Scientist: A tyrosine in one of the target's strands lies beneath the binder's second helix. The target is a subtilisin inhibitor-like protein from Prauserella shujinwangii: MNRRRVAAVTSAVLSTLALAAPAGAEARTGAPWGCAVDVYYEVDAHGYVTGYPAAVCGGRGSAQYVYIKITASITRDAAAFLDSSDTSYVKDAPYGPGTYPGIGVRARKLAGRQEFCTHVDLRWALGGPAQSTHGKACARY

Our starting design is a 63-residue minibinder: MSELIERVERLAPDKRDRFAAKYFILKWLRGRKTVREVAANLRRNLKDPAAAEELIRLLNRHA

The predicted pose of the binder on its target:
């Protein structure tokens, strides 16, 4: 078993009213409108743990995202942020539903096992006010 | 790291393109996406279309 997939914990800390992972009645038959956090981890031969963030944005083919912005940072054992990144999908708007990867963040692995968490803030709009969501995904290495 | 992931560094000069390619290729390697799905995502997401096509050729050779 060589793969590591960490289930992203998507939480709308300050916008809990917009979280639609299980979807409401109208969303039961379609993809959720809005963006959710996804994170993949890789541990390289040089001893770095990299978190690869992404925004997974729904709304079927009719959704038109004016922008999608991804801010990521990584912690080791809940310490200070060791790396951070910003990614913007703006220049070629509008963007349809799909997956929009961000720039990865990495931290050096220390001796023993540590918990690495990638913290992702997404900011996006569907022709109205800006929306945001926060997700955190952790893995031990 | 697979040879394919290492080739991304040489084939995609744009930083965002490198990370996007690695993200999608990792999903393929871990059985979450098919080669066809990854190819569509590379074409859609990479700023450099030549990089996308080279990576797709390499994906198809490894699939």
């Amino acid at each position: 078993m060589n793969r590591r997939r960490v289930a992203a914990v998507t939480s709308a800390v300050l916008s809990t009213l917009a979280l639609a992972a299980p979807a409401g009645a109208e969303a039961r038959t379609g993809a959720p409108w809005g963006c959710a956090v996804d994170v993949y981890y890789e541990v390289d031969a040089h001893g770095y743990v990299t978190g690869y963030p992404a925004a997974v944005c729904g709304g079927r083919g009719s959704a038109q995202y004016v922008y999608i912005k991804i801010t990521a940072s990584i912690t080791r054992d809940a310490a200070a942020f060791l790396d951070s990144s910003d990614t913007s999908y703006v220049k070629d708007a509008p963007y349809g539903p799909g997956t929009y990867p961000g720039i990865g963040v990495r931290a050096r692995k220390l001796a023993g096992r540590q918990e690495f968490c990638t913290h992702v803030d997404l900011r996006w709009a569907l022709g109205g006010p800006a929306q945001s969501t926060h997700g955190k995904a952790c893995a031990r290495y | 790291m697979s040879e394919l992931i290492e080739r991304v560094e040489r084939l995609a000069p744009d930083k965002r393109d490198r990370f996007a390619a690695k993200y999608f290729i990792l999903k393929w390697l871990r059985g979450r996406k098919t080669v066809r799905e990854v190819a569509a995502n590379l074409r859609r997401n990479l700023k450099d279309p030549a990089a996308a096509e080279e990576l797709i050729r390499l994906l198809n050779r490894h699939a």

Colleague: That is the target's Tyr52. All structures and binding changes here are computed, not measured.

Scientist: Does Phe19→Val, in the binder's second helix, strengthen its hold?

Colleague: No, predicted binding is far weaker. Phe19 rests against the target's Tyr52, Ile103 and Gly104, and valine yields no reliable complex. It is probably too short to span that patch.

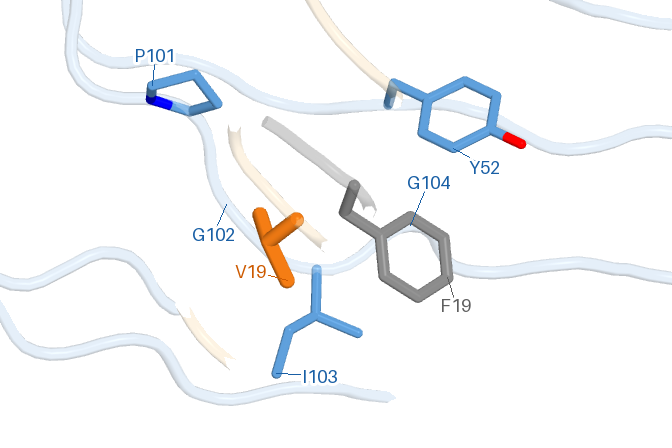
Phe19→Val near Tyr52, Ile103 and Gly104, with the old side chain gray, the new one orange and target residues blue. Only one of the repeated predictions is pictured each time, with dashes for its possible hydrogen bonds; the description keeps to bonds found in a majority of the models.

Scientist: Would Arg16→Lys, a turn earlier, disrupt binding?

Colleague: No, modelled binding looks undisturbed. Both long, positive side chains lie against the target's Thr87 and Tyr89 and hydrogen-bond to its Ser88 backbone. We keep arginine.

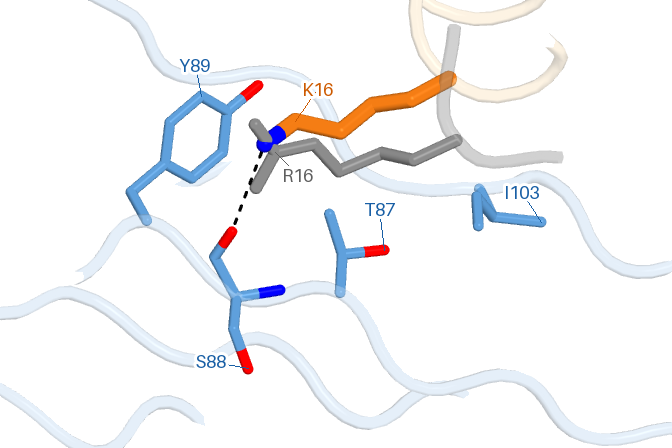
Arg16→Lys near target Thr87, Ser88 and Tyr89.

Scientist: With Arg30→Tyr, at that helix's far end, do we lose affinity?

Colleague: No, predicted affinity holds. Tyrosine gives up contacts with the target's Arg3 and Arg4, but still touches Tyr40 and hydrogen-bonds to the Tyr41 backbone. Arg30 stays.

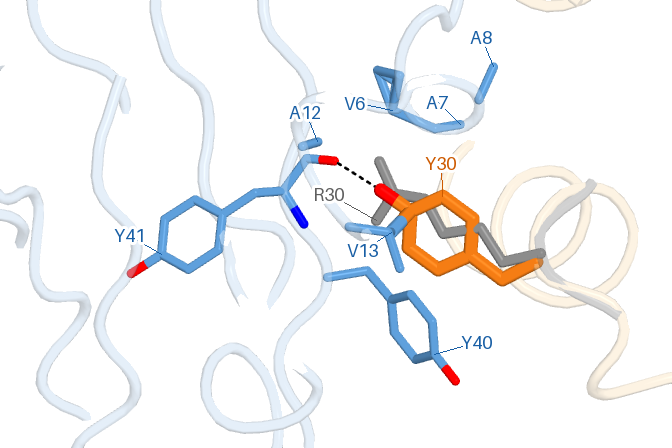
Arg30→Tyr near target Tyr40 and Tyr41, with the old binder overlaid on the new pose.

Scientist: What does Arg16→Gly do to the complex?

Colleague: It is predicted to weaken it. The contacts with target Thr87, Ser88 and Tyr89 vanish, the binder shifts, and glycine only grazes the target's Ile103. It has no side chain to reach the strand and may also loosen the helix.

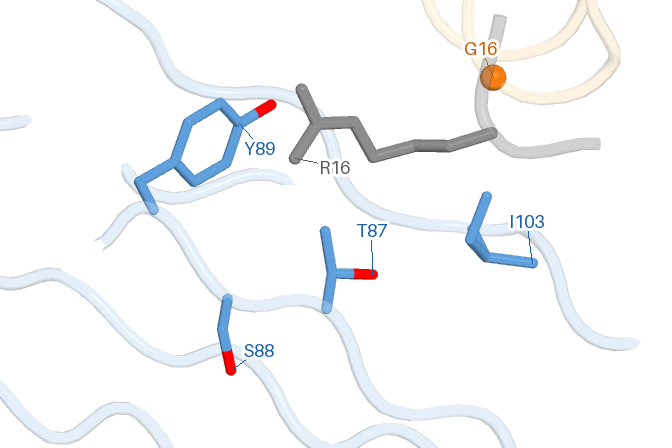
Arg16→Gly near target Thr87, Ser88, Tyr89 and Ile103.

Scientist: Briefly, how does Lys15→Trp change binding?

Colleague: It severely erodes predicted binding. Lys15, in the second helix, leans on the target's Ile103, while this mutant has no convincing placement. The rigid, bulky ring may not fit beside that loop.

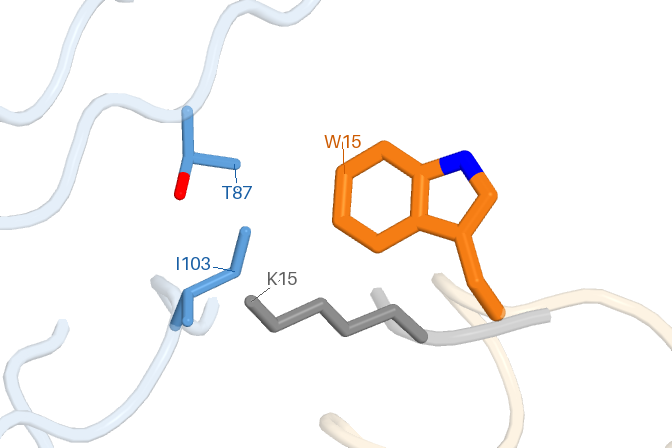
Lys15→Trp near target Thr87 and Ile103.

Scientist: Does Arg30→Lys tighten the binder's grip?

Colleague: No, computed binding stays roughly where it was. Lysine retains only the contact with target Tyr40, which the binder's Arg32 now touches too. Arginine's hydrogen bonds appear dispensable here.

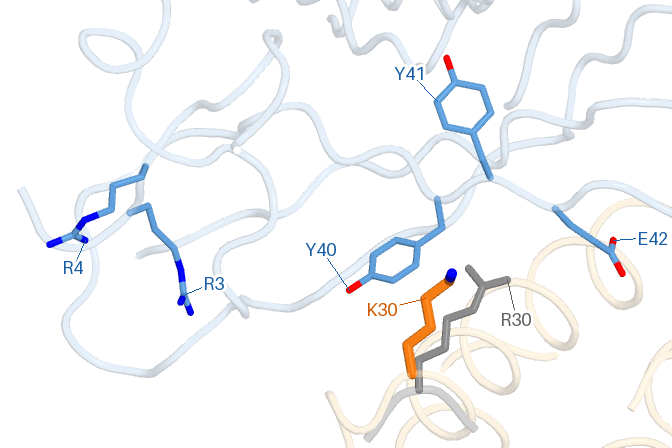
Arg30→Lys near target Arg3, Arg4, Tyr40 and Tyr41.

Scientist: Would Arg16→Asn disrupt binding?

Colleague: Yes, badly, in the prediction. No dependable arrangement emerges to replace the contacts with target Thr87, Ser88 and Tyr89. Since lysine works and glycine suffers, length or positive charge probably matters, though that doesn't explain why asparagine fares worse than glycine.

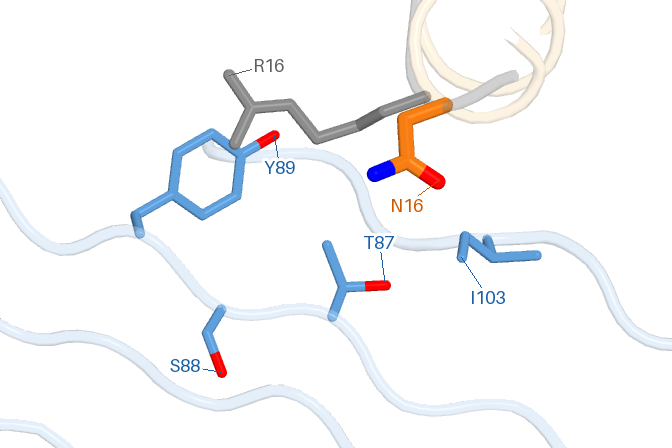
Arg16→Asn near target Thr87, Ser88 and Tyr89.

Scientist: Does Ala20→Val cost affinity?

Colleague: No, expected affinity is kept. Both residues sit against the target's Pro101 from the second helix. There seems to be room for valine but no reward, so alanine remains.

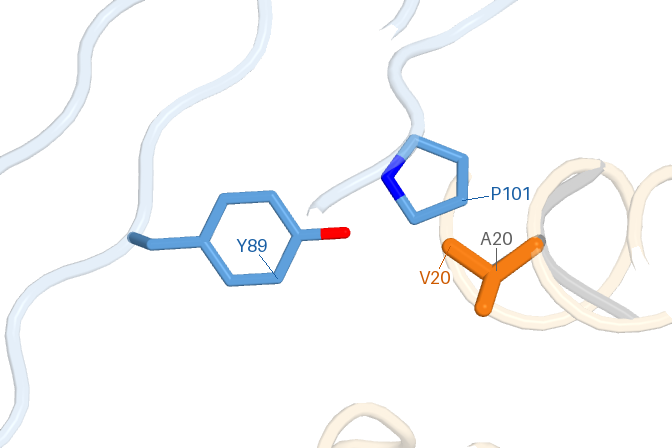
Ala20→Val near target Tyr89 and Pro101, with the old binder overlaid on the new pose.

Scientist: What does Ile5→Leu, in the first helix, do to the complex?

Colleague: It strengthens the modelled complex and becomes the running best. Isoleucine hardly reaches the target's Glu42, whereas leucine, branching farther out, rests against it. The binder also shifts, and its Tyr23 gains packing with target Asp38, Tyr40 and Tyr52. Similar gains accompany neutral mutants, so they may not be the cause.

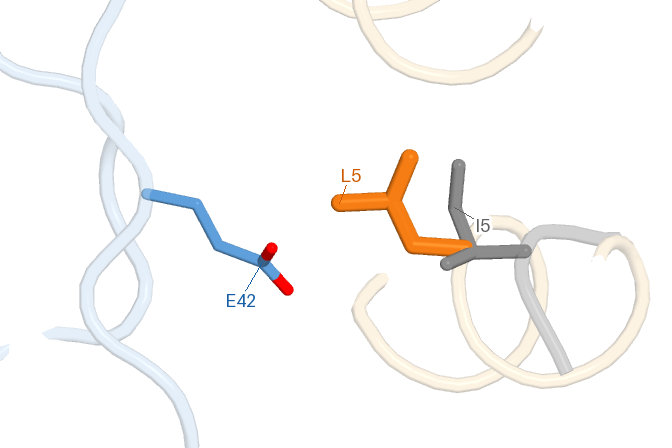
Ile5→Leu near target Glu42.

Scientist: On that background, how does Phe19→His change binding?

Colleague: It boosts predicted binding, giving a new running best. Histidine preserves the ring contacts with target Tyr52, Ile103 and Gly104 and adds a hydrogen bond to the Gly104 backbone. Given valine's result, a flat ring seems to suit this patch, especially one with a polar edge. The binder's Lys22 also gains a salt bridge to target Glu42.

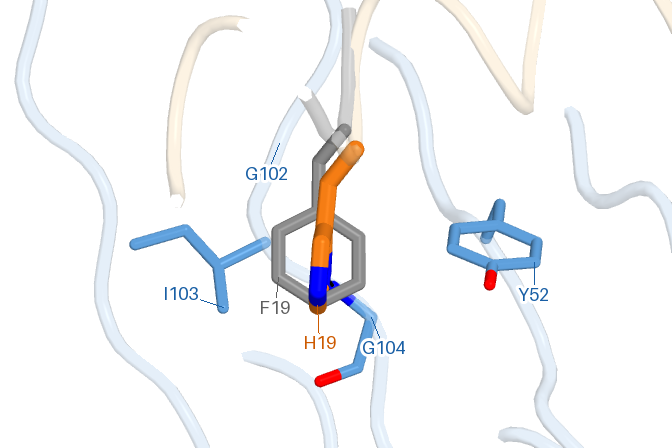
Phe19→His near target Tyr52, Ile103 and Gly104.

Scientist: Does Arg44→Glu, in the third helix, strengthen binding?

Colleague: No, predicted binding is about the same. In the running best, Arg44 touches and hydrogen-bonds to the target's Tyr100. Glutamate makes no lasting contact and the binder shifts, so that interaction looks optional. We retain Arg44.

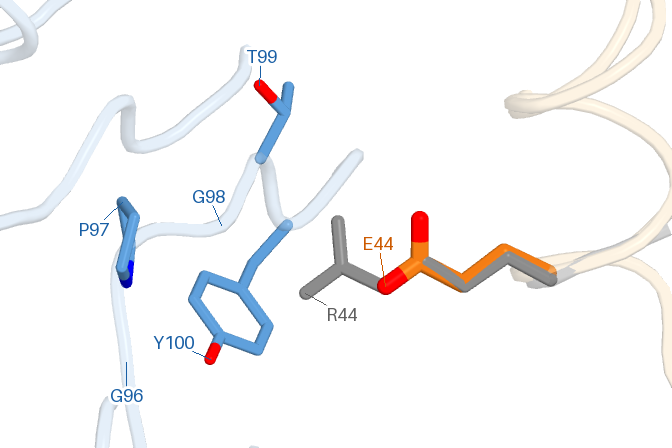
Arg44→Glu near target Pro97, Thr99 and Tyr100.

Scientist: Would Leu26→Val, in the second helix, disrupt binding?

Colleague: Yes, modelled binding drops sharply. Leucine spans the target's Tyr40 and Tyr52, but the shorter valine reaches only Tyr40. The binder moves, and its Leu5 and Lys22 lose their packing against target Glu42.

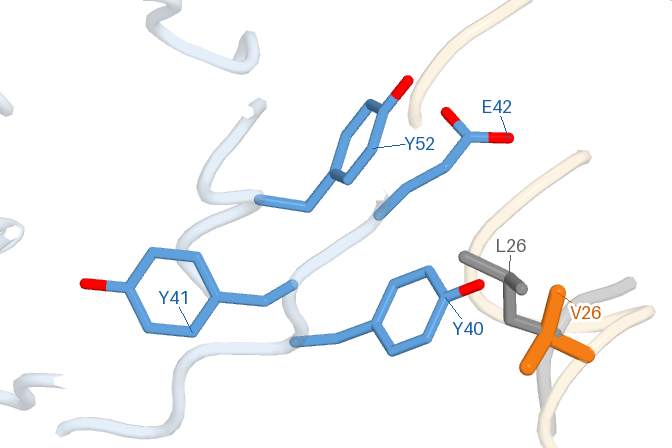
Leu26→Val near target Tyr40, Glu42 and Tyr52.

Scientist: With Leu26→Glu, do we lose affinity?

Colleague: Yes, predicted affinity falls steeply. Glutamate touches and hydrogen-bonds to target Tyr40 but misses Tyr52, and the same packing against Glu42 is lost. Both substitutions suggest this position needs a nonpolar side chain that reaches both rings.

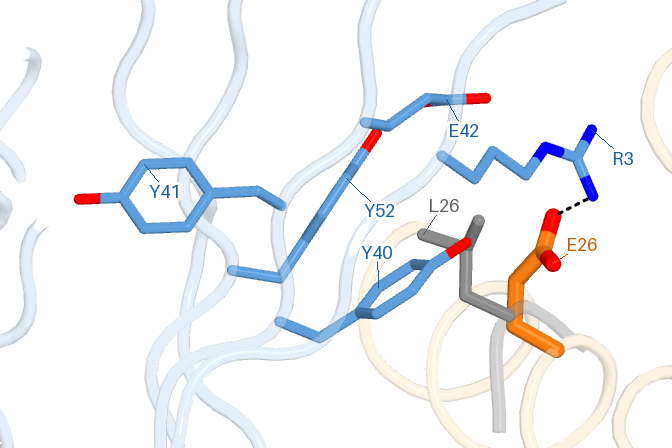
Leu26→Glu near target Tyr40, Glu42 and Tyr52.

Scientist: What does Val35→Ala do to the complex?

Colleague: Nothing notable is predicted. Neither residue makes a stable target contact from this spot in the third helix, and valine stays.

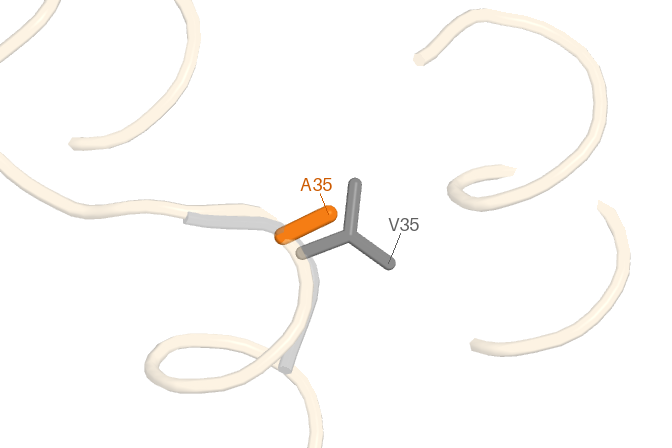
Val35→Ala, with no target residue close enough to draw.

Scientist: How does Arg16→Lys change binding in the current running best?

Colleague: It leaves computed binding as is. This time lysine lacks the hydrogen bond to the target's Ser88 backbone but still lies along Thr87 and Tyr89, suggesting that reach matters more than that bond. Arginine stays.

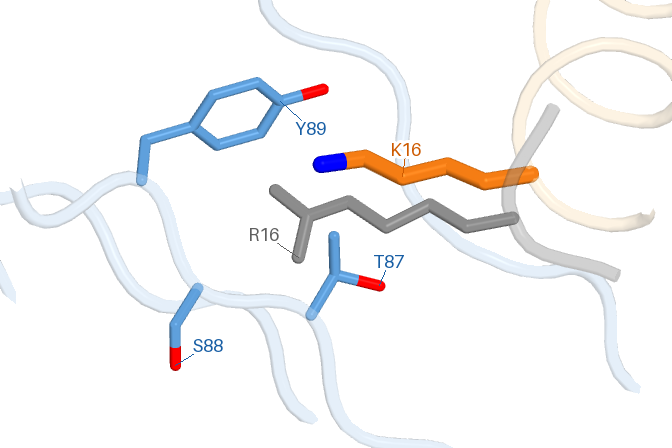
Arg16→Lys near target Thr87, Ser88 and Tyr89.

Scientist: Does Leu5→Asp strengthen the binder's hold?

Colleague: No, predicted binding weakens. Leucine's contact with target Glu42 gives way to a negative charge beside another negative charge, and the two probably repel.

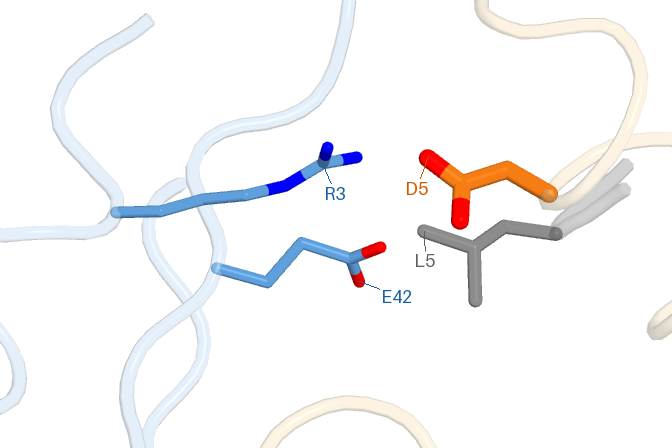
Leu5→Asp near target Arg3 and Glu42.

Scientist: Would Lys27→Arg, in the second helix, disrupt binding?

Colleague: No, it looks unchanged in the model. Arginine still touches the target's Tyr40 but loses lysine's salt bridge to Asp38, which apparently adds little. We don't adopt it.

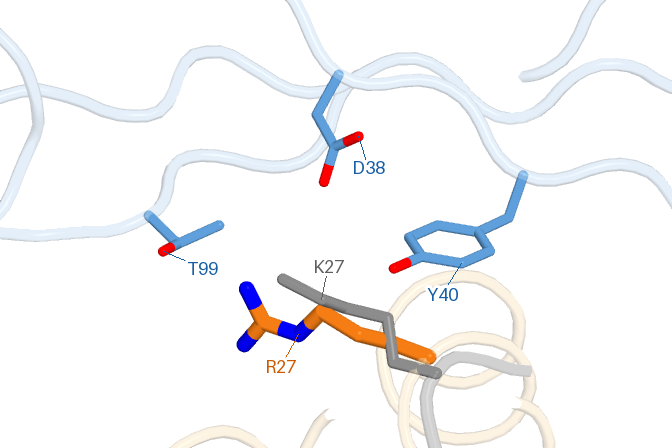
Lys27→Arg near target Asp38, Tyr40 and Thr99.

Scientist: With Lys27→Ala, do we lose affinity?

Colleague: No, we gain predicted affinity, and this becomes the running best. Alanine also gives up the bridge to target Asp38 while touching Tyr40, and the binder's Lys22 gains a hydrogen bond to target Tyr52. A small, helix-friendly residue may sit more easily here than either long, charged one, though the contacts don't settle it.

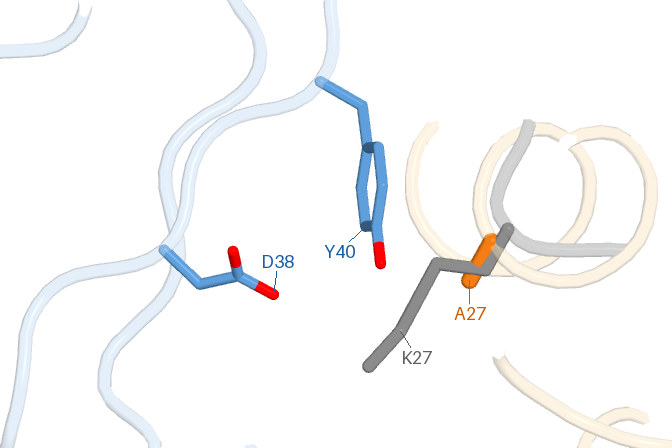
Lys27→Ala near target Asp38 and Tyr40.

Scientist: Which design is best overall?

Colleague: The one combining Ile5→Leu, Phe19→His and Lys27→Ala, predicted to bind far better than the start: MSELLERVERLAPDKRDRHAAKYFILAWLRGRKTVREVAANLRRNLKDPAAAEELIRLLNRHA

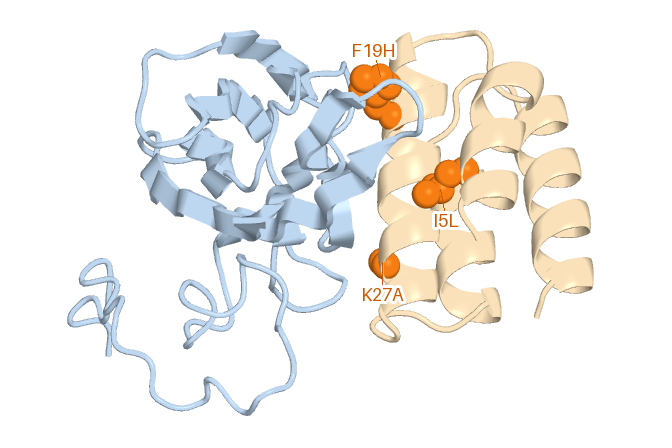
The final complex, with the target pale blue, the binder pale orange and the side chains that differ from the start as orange spheres.

Scientist: So what does this target want from a binder?

Colleague: The predictions favor a helix laid across its tyrosine-rich strands. On the binder, they favor a ring at position 19, preferably histidine, which hydrogen-bonds to the target's Gly104 backbone. Leu26 should span target Tyr40 and Tyr52, and a long, positive residue at 16 should reach Thr87 and Tyr89. Leucine suits position 5, beside target Glu42, and alanine suits 27. The binder's Lys22, Tyr23 and Phe24 also line the interface, but no mutant tests them.

Binder positions 20, 30, 35 and 44 tolerate the substitutions tried. The predictions argue against tryptophan at 15, glycine or asparagine at 16, valine at 19 or 26, and negative charge at 5 or 26.